Researcher: The site on this mycobacterial anti-anti-sigma factor mixes opposing chemistries: a helix bearing both hydrophobic side chains and arginines lies beside loops carrying acidic residues. An antibody Fv has to accommodate them together.

Target: MAPSGTCRLYRPDPIHVGEVERWGRAEASATATANLVVVSVRGEVDASNGIDLTGYVERHLGIAGTLVLDLSGVGFFGASGLAALRRIDLCCDRTRWQLVASAAVRRALRACHAEDLPQAESVAAAQRQFGGRTEQSAVLVSSSR

Starting Fv: VH: EVQLVESGGGLIQPGGSLRLSCAASGLTVSKYAMHWVRQAPGKGLEWVSVLLPDGTTKYADSVKGRFTISRNNSKNTLYLQMNSLRAEDTAIYYCARKYRMRLDSWGQGTLVTVSS VL: DIQMTQSPSSVSASVGDRVTITCRASQGIFEFLAWYQQKPGKAPQLLIYAASNLESGVPPRFSGSGSGTDFTLTITSLQPEDFASYYCQQLLNASKFTFGGGTKVEIK

Backbone model:
Amino acid sequence: MAPSGTCRLYRPDPIHVGEVERWGRAEASATATANLVVVSVRGEVDASNGIDLTGYVERHLGIAGTLVLDLSGVGFFGASGLAALRRIDLCCDRTRWQLVASAAVRRALRACHAEDLPQAESVAAAQRQFGGRTEQSAVLVSSSR
Amino acid sequence: EVQLVESGGGLIQPGGSLRLSCAASGLTVSKYAMHWVRQAPGKGLEWVSVLLPDGTTKYADSVKGRFTISRNNSKNTLYLQMNSLRAEDTAIYYCARKYRMRLDSWGQGTLVTVSS
Amino acid sequence: DIQMTQSPSSVSASVGDRVTITCRASQGIFEFLAWYQQKPGKAPQLLIYAASNLESGVPPRFSGSGSGTDFTLTITSLQPEDFASYYCQQLLNASKFTFGGGTKVEIK
């Protein structure tokens, strides 16, 4: 998968499918409500599966929607994981998104100087931020808090 | 229509201090990684410092301990406090906004000259 | 730190020429490299991000390619307004950006 740096495909808001994808020592699932997608990953993200992570997220993005990428279950996160996150950031040019990091992911972000990526403390915190508004404006979230 | 405007440059003696400002419009400085990049006369671009949305700061080794990056959110303005200035700090100083893997917005720069 | 080596440091060229500038990273940076143009007396302006994507408003005679450690900026038909300095920049480590040394494109 060689992304061009932006998301170009229209995707309708997905209905929760329940299906788990496995990529070596990692697995991912997605759930959806109205215009919010939560992608959850557990296990290890390394050179063998970073592209799979990017591709999975791209397949689940909706137009003008929001994304929570839940990596709280990730125990190992290497350089290819960082590359995947930066590709996701490029891919989400029109999608507001937040990352929920595990300790391993937070250490990798700090070590690789990637703390500029948008982060939330928990899936619940990210969901409250998105679930309390119609979708598009961080301004409403900022002013309510 | 993002606009970044630097000010506060000037002529200063070695050992002196100077504070640069970068006033922003069309973007909220606290939402983005904001950078200072400098360019000595006739030379290339040199990264100086970054301030992240969460308040984290980083500095080039050549300025660490002497320069401090900060912001005032109510004025939507980024600052660079420069202390213990040296001749080699002479440069045009640019502020820049990072937007998704690129420095997409730059100010026009402010000149700092350090000489006696 | 990731060091960026840019070549050539200068090139003399005529209007209509094809100009190629290269940039090499000291370690793999995937595609996370940007190119900037700086005209005399002006601030740098973004041309290309993520190695190959043209920023909005950039003329299509500019193109970028590469991944990993080796990157190229190409101008396919040099115009008078393209006589400027060009810089690459790695963005894999976004809190410690490093720039290439620059390439000055001069009229022959």

Modeller: All structures and binding outcomes here are computed, not measured. H: and L: mark the antibody's heavy and light chains, so unprefixed residues belong to the target. Numbering is sequential along each chain rather than by an antibody scheme. Each candidate is compared with its parent, the best design so far.

Researcher: Is H:R100V together with L:K96Y bad news for binding?

Modeller: Yes, predicted binding is far worse. In the parent, H:R100 in CDR-H3 lies against C92 and D93 and hydrogen-bonds to their backbone, while L:K96 in CDR-L3 only grazes H113. The candidate has no reliable bound arrangement. Valine cannot make those side-chain hydrogen bonds, but this pair alone cannot show which replacement is responsible. The parent stays.

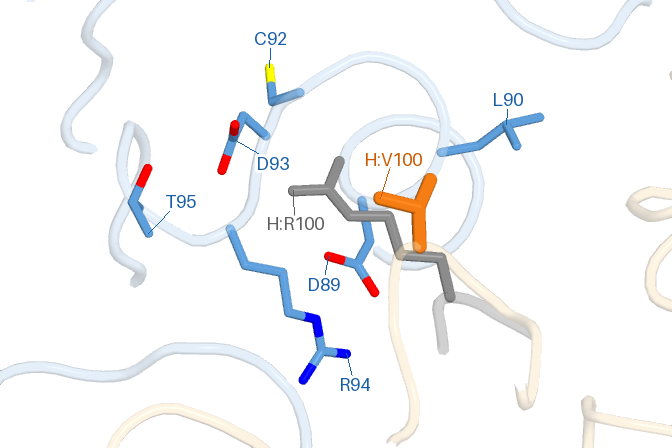
H:R100V near target C92 and D93, with the old side chain gray, the new one orange and target residues blue. These views use one predicted model apiece and draw its polar contacts as dashes; the discussion ignores those that don't recur across predictions.

Researcher: If L:F30L is introduced, what happens to binding?

Modeller: Predicted binding decreases sharply. The ring of L:F30, in CDR-L1, rests on A83 in the target helix. With leucine, the antibody cannot be placed with confidence. Both residues are hydrophobic, so the broad, flat ring may be what suits this patch. Phenylalanine stays.

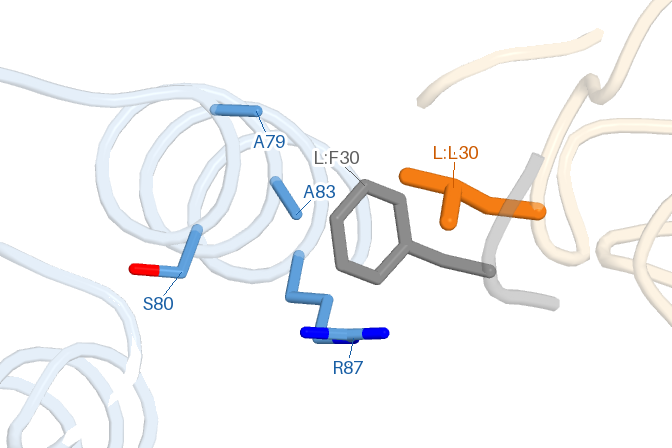
L:F30L with target A79, S80, A83 and R87.

Researcher: Does H:L52M weaken the interaction?

Modeller: Yes, the modelled interaction weakens greatly. H:L52 in CDR-H2 sits against E115 and D116, which offer carbon surfaces despite their charges. Methionine yields no dependable complex; perhaps its longer, flexible chain fits less neatly than branched leucine. The replacement is dropped.

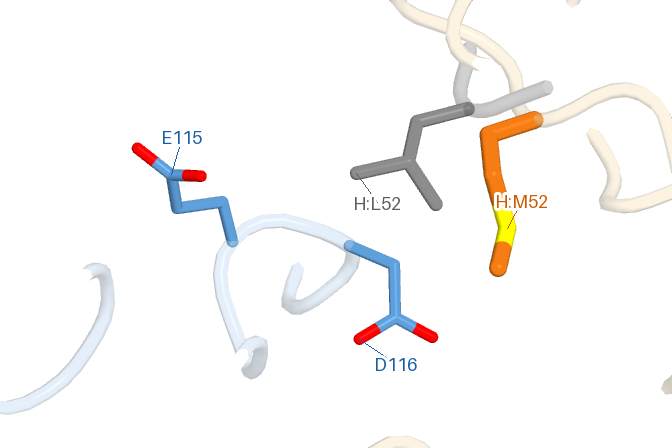
H:L52M beside target E115 and D116.

Researcher: What is the net effect of H:R100V alone?

Modeller: A large net loss in predicted binding, so arginine stays. The binding mode again becomes uncertain, showing that valine is damaging even without L:K96Y. It probably lacks both the reach and the hydrogen-bond donors to engage the backbone of C92 and D93.

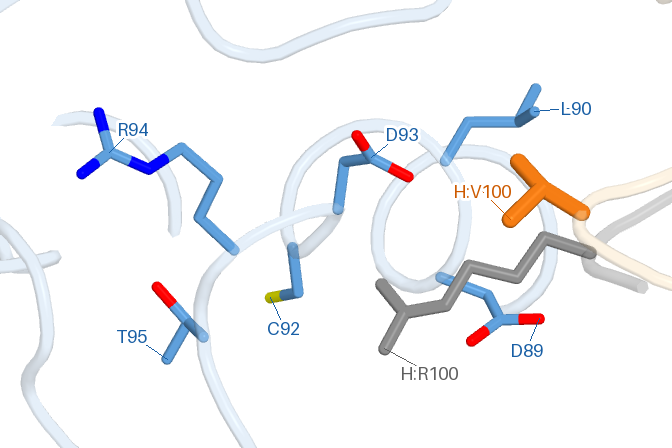
H:R100V laid onto the parent's pose, near target C92 and D93.

Researcher: Is L:L91I bad news for binding?

Modeller: No, it is good news: predicted binding improves. This CDR-L3 residue hardly meets R86 either before or after. The gains appear elsewhere, as H:K58 hydrogen-bonds to H113 and L:N93 settles against C112. Isoleucine branches closer to the backbone and may adjust the loop's shape, though its own contacts do not explain the result. This candidate becomes the parent.

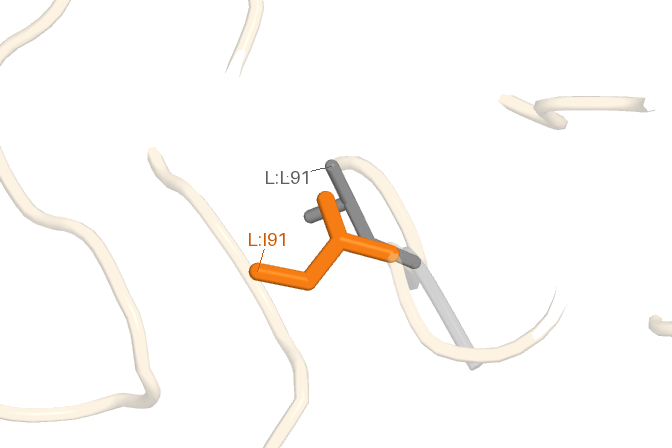
L:L91I, with no target residue close enough to be drawn.

Researcher: Suppose L:F32E goes in. What happens to binding?

Modeller: Computed binding falls steeply. L:F32 in CDR-L1 covers A83, R86 and R87. Glutamate might seem a natural partner for those arginines, yet no trustworthy complex emerges. An aromatic face can lie along arginine side chains, and that packing seems more valuable here than an opposite charge. The parent is kept.

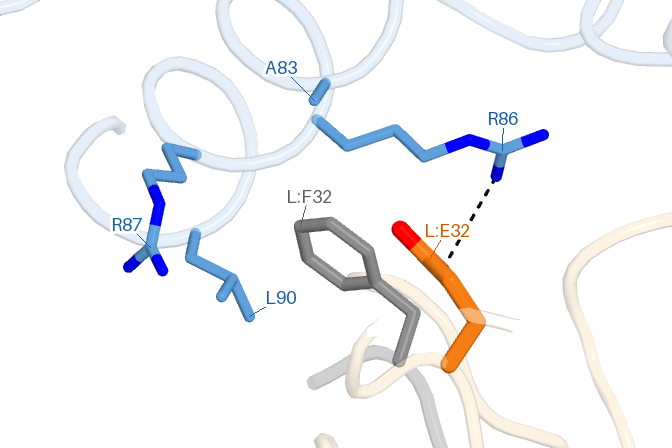
L:F32E with target A83, R86, R87 and L90.

Researcher: Does H:L52T weaken the interaction?

Modeller: Yes, it is predicted to weaken it severely. Leucine's contact with E115 and D116 gives way to an unresolved binding mode. Threonine is polar, but probably too short to fill the same space. Taken with methionine, this suggests a preference for leucine's particular shape, and leucine remains.

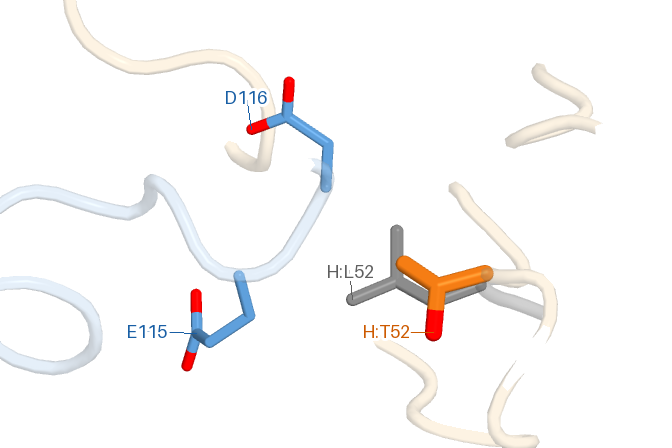
H:L52T superimposed on the parent's pose, beside target E115 and D116.

Researcher: What is the net effect of combining H:L52Y and L:S95P?

Modeller: A large predicted loss, and neither is kept. In the parent, L:S95 in CDR-L3 hydrogen-bonds with the backbone of H113, E115 and D116, and with the D116 side chain. Proline has neither serine's hydroxyl nor its backbone NH, while tyrosine may be too bulky where H:L52 meets the same loop. With no credible complex, either or both could be responsible.

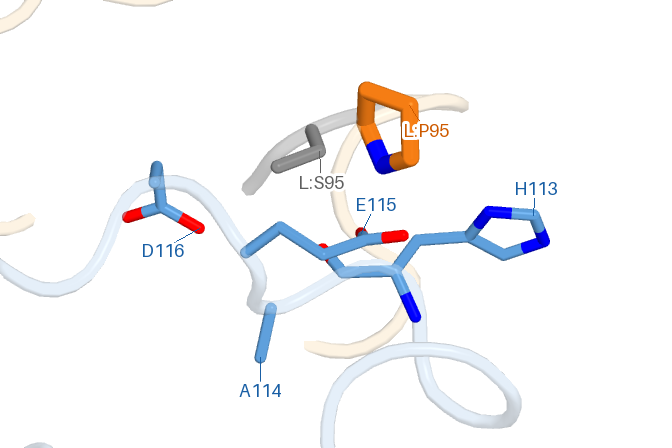
L:S95P laid onto the parent's pose, with target H113, A114, E115 and D116.

Researcher: Is H:R100L with L:F32G bad news for binding?

Modeller: Yes, expected binding is much poorer. In this parent, H:R100 forms a salt bridge with D89 and hydrogen-bonds to the backbone of D89, C92 and D93. Leucine's side chain can do neither, and glycine removes the ring covering A83, R86 and R87. The candidate's placement is uncertain and the effects cannot be separated. The parent stands.

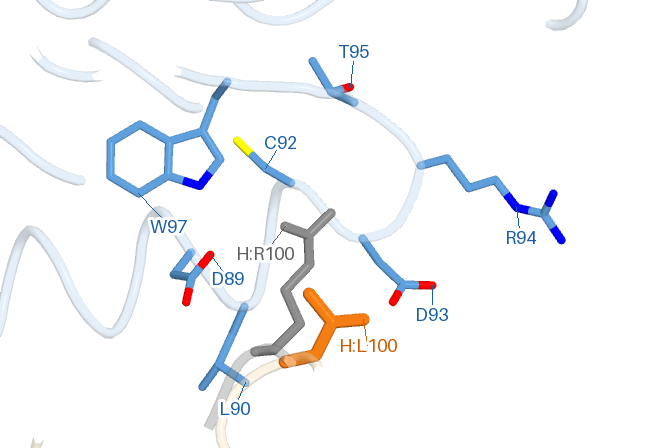
H:R100L overlaid on the parent's pose, near target D89, C92 and D93.

Researcher: What happens to binding with L:A94G?

Modeller: Predicted binding increases. Alanine and glycine at this CDR-L3 position both make a backbone-to-backbone hydrogen bond with H113, and neighboring L:N93 actually loses its packing against C112. The contacts therefore do not explain the gain. Possibly glycine lets the loop hold that bond with less strain. This is the new parent, retaining L:L91I.

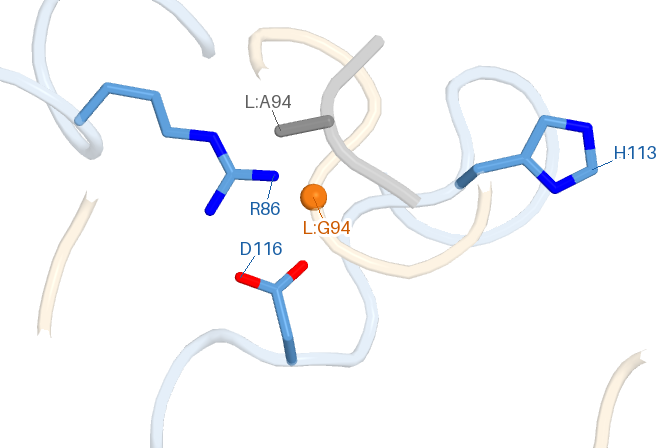
L:A94G with target R86, H113 and D116.

Researcher: Does L:F32H weaken the interaction?

Modeller: Yes, the computed interaction is far weaker. Histidine keeps a ring where phenylalanine meets A83, R86 and R87, but gives no convincing bound structure. It is smaller and more polar, so, as with glutamate, the likely problem is the loss of a broad nonpolar face. Phenylalanine is retained.

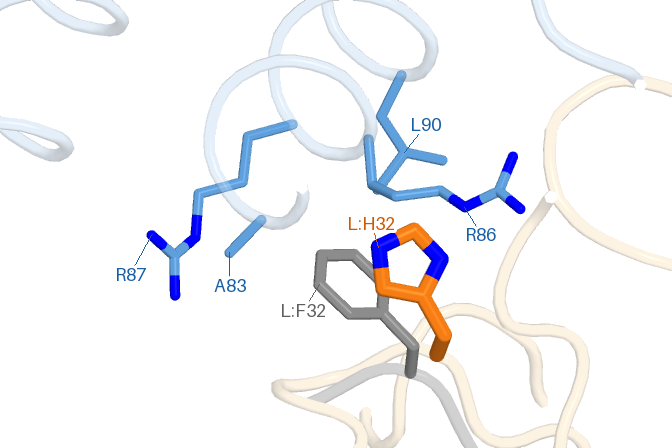
L:F32H laid onto the parent's pose, with target A83, R86, R87 and L90.

Researcher: What is the net effect of L:K96Q?

Modeller: Essentially no net effect on predicted binding. Lysine rests against H113 in the current parent; glutamine keeps that contact and adds a hydrogen bond to it. An extra bond need not help, perhaps because it merely replaces one with water. The parent keeps lysine.

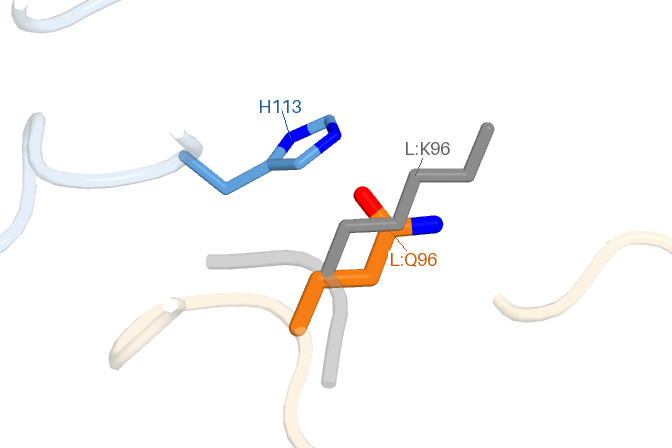
L:K96Q beside target H113.

Researcher: Is H:R100G bad news for binding?

Modeller: Yes, very bad news in the prediction. Glycine removes the side chain that pairs with D89 and bonds to the backbone of C92 and D93, leaving no reliable docking. Like valine, it points to a need for arginine's long reach and polar tip. The replacement is discarded.

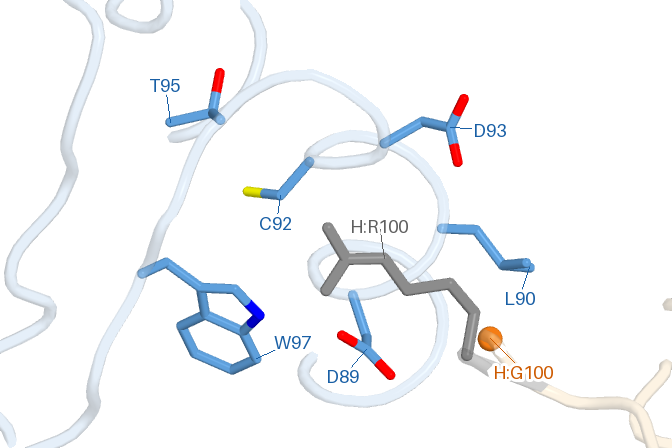
H:R100G superimposed on the parent's pose, near target D89, C92 and D93.

Researcher: If L:F30H and L:F32G are introduced together, what happens to binding?

Modeller: Modelled binding decreases greatly. The parent's phenylalanines cover a stretch of helix, L:F30 at A79 and A83, and L:F32 at A83, R86 and R87. Without them the complex is poorly defined. Neither replacement is isolated here, but the result agrees with the single changes at these positions. Both phenylalanines stay.

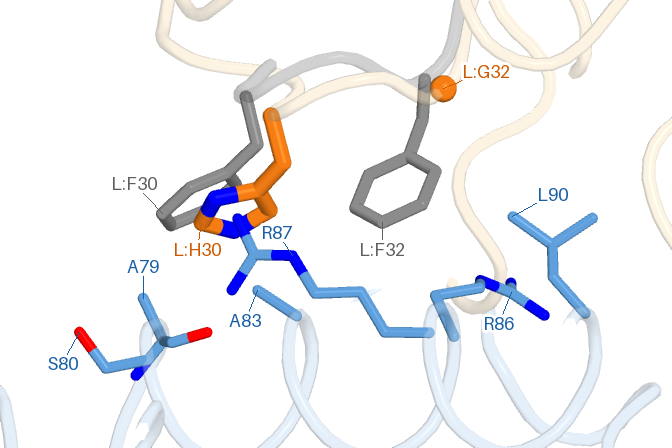
L:F30H and L:F32G laid onto the parent's pose, with target A79, A83, R86 and R87.

Researcher: Does L:N93I weaken the interaction?

Modeller: Yes, by a large predicted margin. This CDR-L3 asparagine touches H113 and hydrogen-bonds to the backbone of C112. Isoleucine lies against both but loses the bond. Elsewhere, H:K58 loses its hydrogen bond to H113, and packing disappears between H:L52 and E115 and between H:R100 and D89. New contacts, H:K31 with T95 and H:Y32 with D93 and R94, apparently do not compensate. A branched, nonpolar residue may suit this spot poorly. The parent is unchanged.

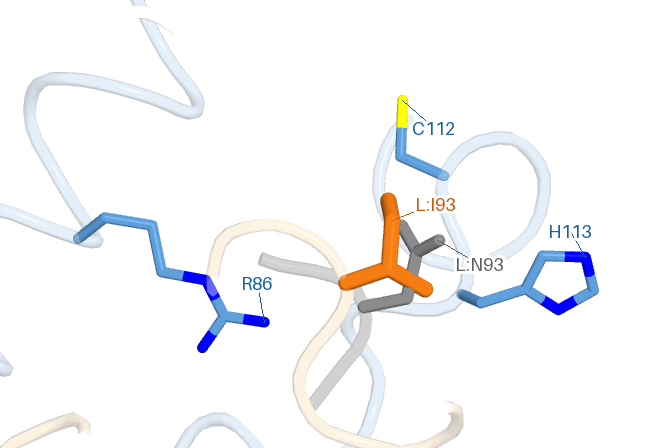
L:N93I with target R86, C112 and H113.

Researcher: What is the net effect of H:M101E plus L:N93Q?

Modeller: A net gain in predicted binding. H:M101 in CDR-H3 lies against R86 and L90. Glutamate preserves those contacts, touches D89 and adds a salt bridge to R86, although it sits near the like charges of D89 and D116. L:Q93 remains against H113 without the C112 hydrogen bond, so that bond is not indispensable.

The antibody also shifts: H:K31 meets T95, and H:Y32 touches and hydrogen-bonds to D93. Meanwhile H:K58 loses its bond to H113, and H:R100 loses its packing and salt bridge with D89. The new charge pairing is a plausible contributor, but neither replacement can be credited alone. Both pass into the new parent.

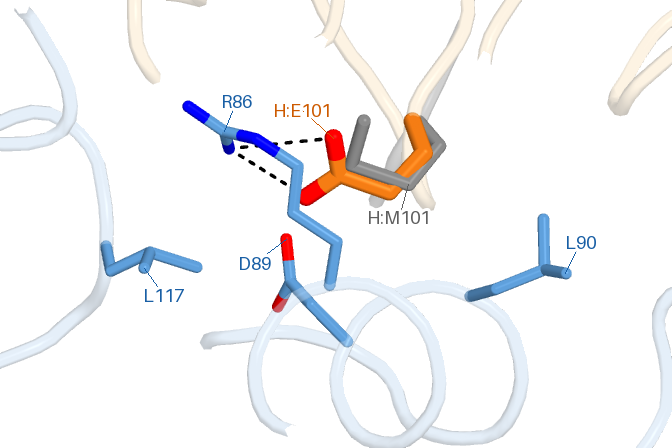
H:M101E with target R86, D89, L90 and L117.

Researcher: Is L:G94R bad news for binding?

Modeller: Yes, predicted binding is far weaker. Glycine holds H113 through a backbone hydrogen bond, whereas arginine leaves the binding mode undetermined. With glycine also favored over alanine, the loop probably needs minimal bulk or extra backbone freedom here. Glycine stays.

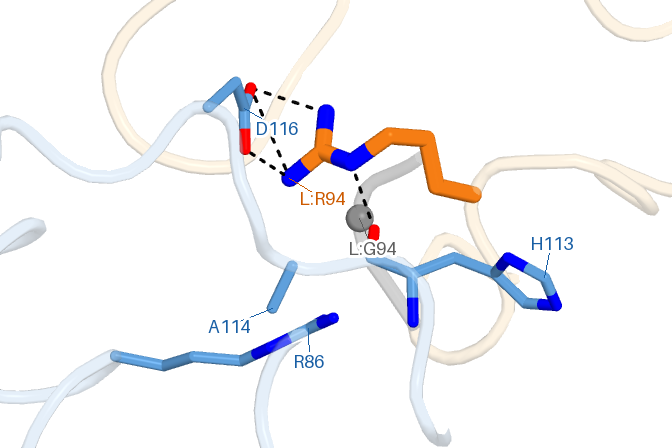
L:G94R with target R86, H113, A114 and D116.

Researcher: Which design is best overall?

Modeller: The one carrying L:L91I, L:A94G, H:M101E and L:N93Q. Its predicted binding is far better than the starting design's, and its interface is modelled with confidence.

Final Fv: VH: EVQLVESGGGLIQPGGSLRLSCAASGLTVSKYAMHWVRQAPGKGLEWVSVLLPDGTTKYADSVKGRFTISRNNSKNTLYLQMNSLRAEDTAIYYCARKYRERLDSWGQGTLVTVSS VL: DIQMTQSPSSVSASVGDRVTITCRASQGIFEFLAWYQQKPGKAPQLLIYAASNLESGVPPRFSGSGSGTDFTLTITSLQPEDFASYYCQQILQGSKFTFGGGTKVEIK

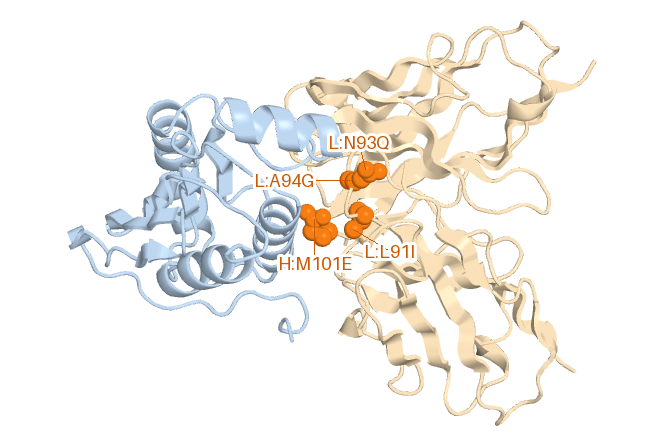
The whole final complex, with the target pale blue, the binder pale orange and side chains that differ from the start as orange spheres.

Researcher: What does this target want from a binder?

Modeller: Along the helix, the predictions favor broad nonpolar rings at L:F30 and L:F32. Acidic partners for the arginines sit at other positions, with L:E31 pairing with R87 and H:E101 with R86. They favor the long, hydrogen-bonding H:R100, which in the final design bonds to the L90 backbone and lies against C92 and D93, and leucine at H:L52 against E115 and D116.

Around H113, they favor a CDR-L3 that binds through its backbone, with tiny L:G94, the hydroxyl-bearing L:S95 and isoleucine at L:I91. Polar L:Q93 and acidic H:E101 are supported only as a pair.

They argue against shortening H:R100, trading either phenylalanine for something smaller or more polar, reshaping H:L52, placing isoleucine at L:93 or adding bulk at L:94. Even a conservative replacement, or one offering a complementary charge, can be costly in these predictions when it gives up an existing fit.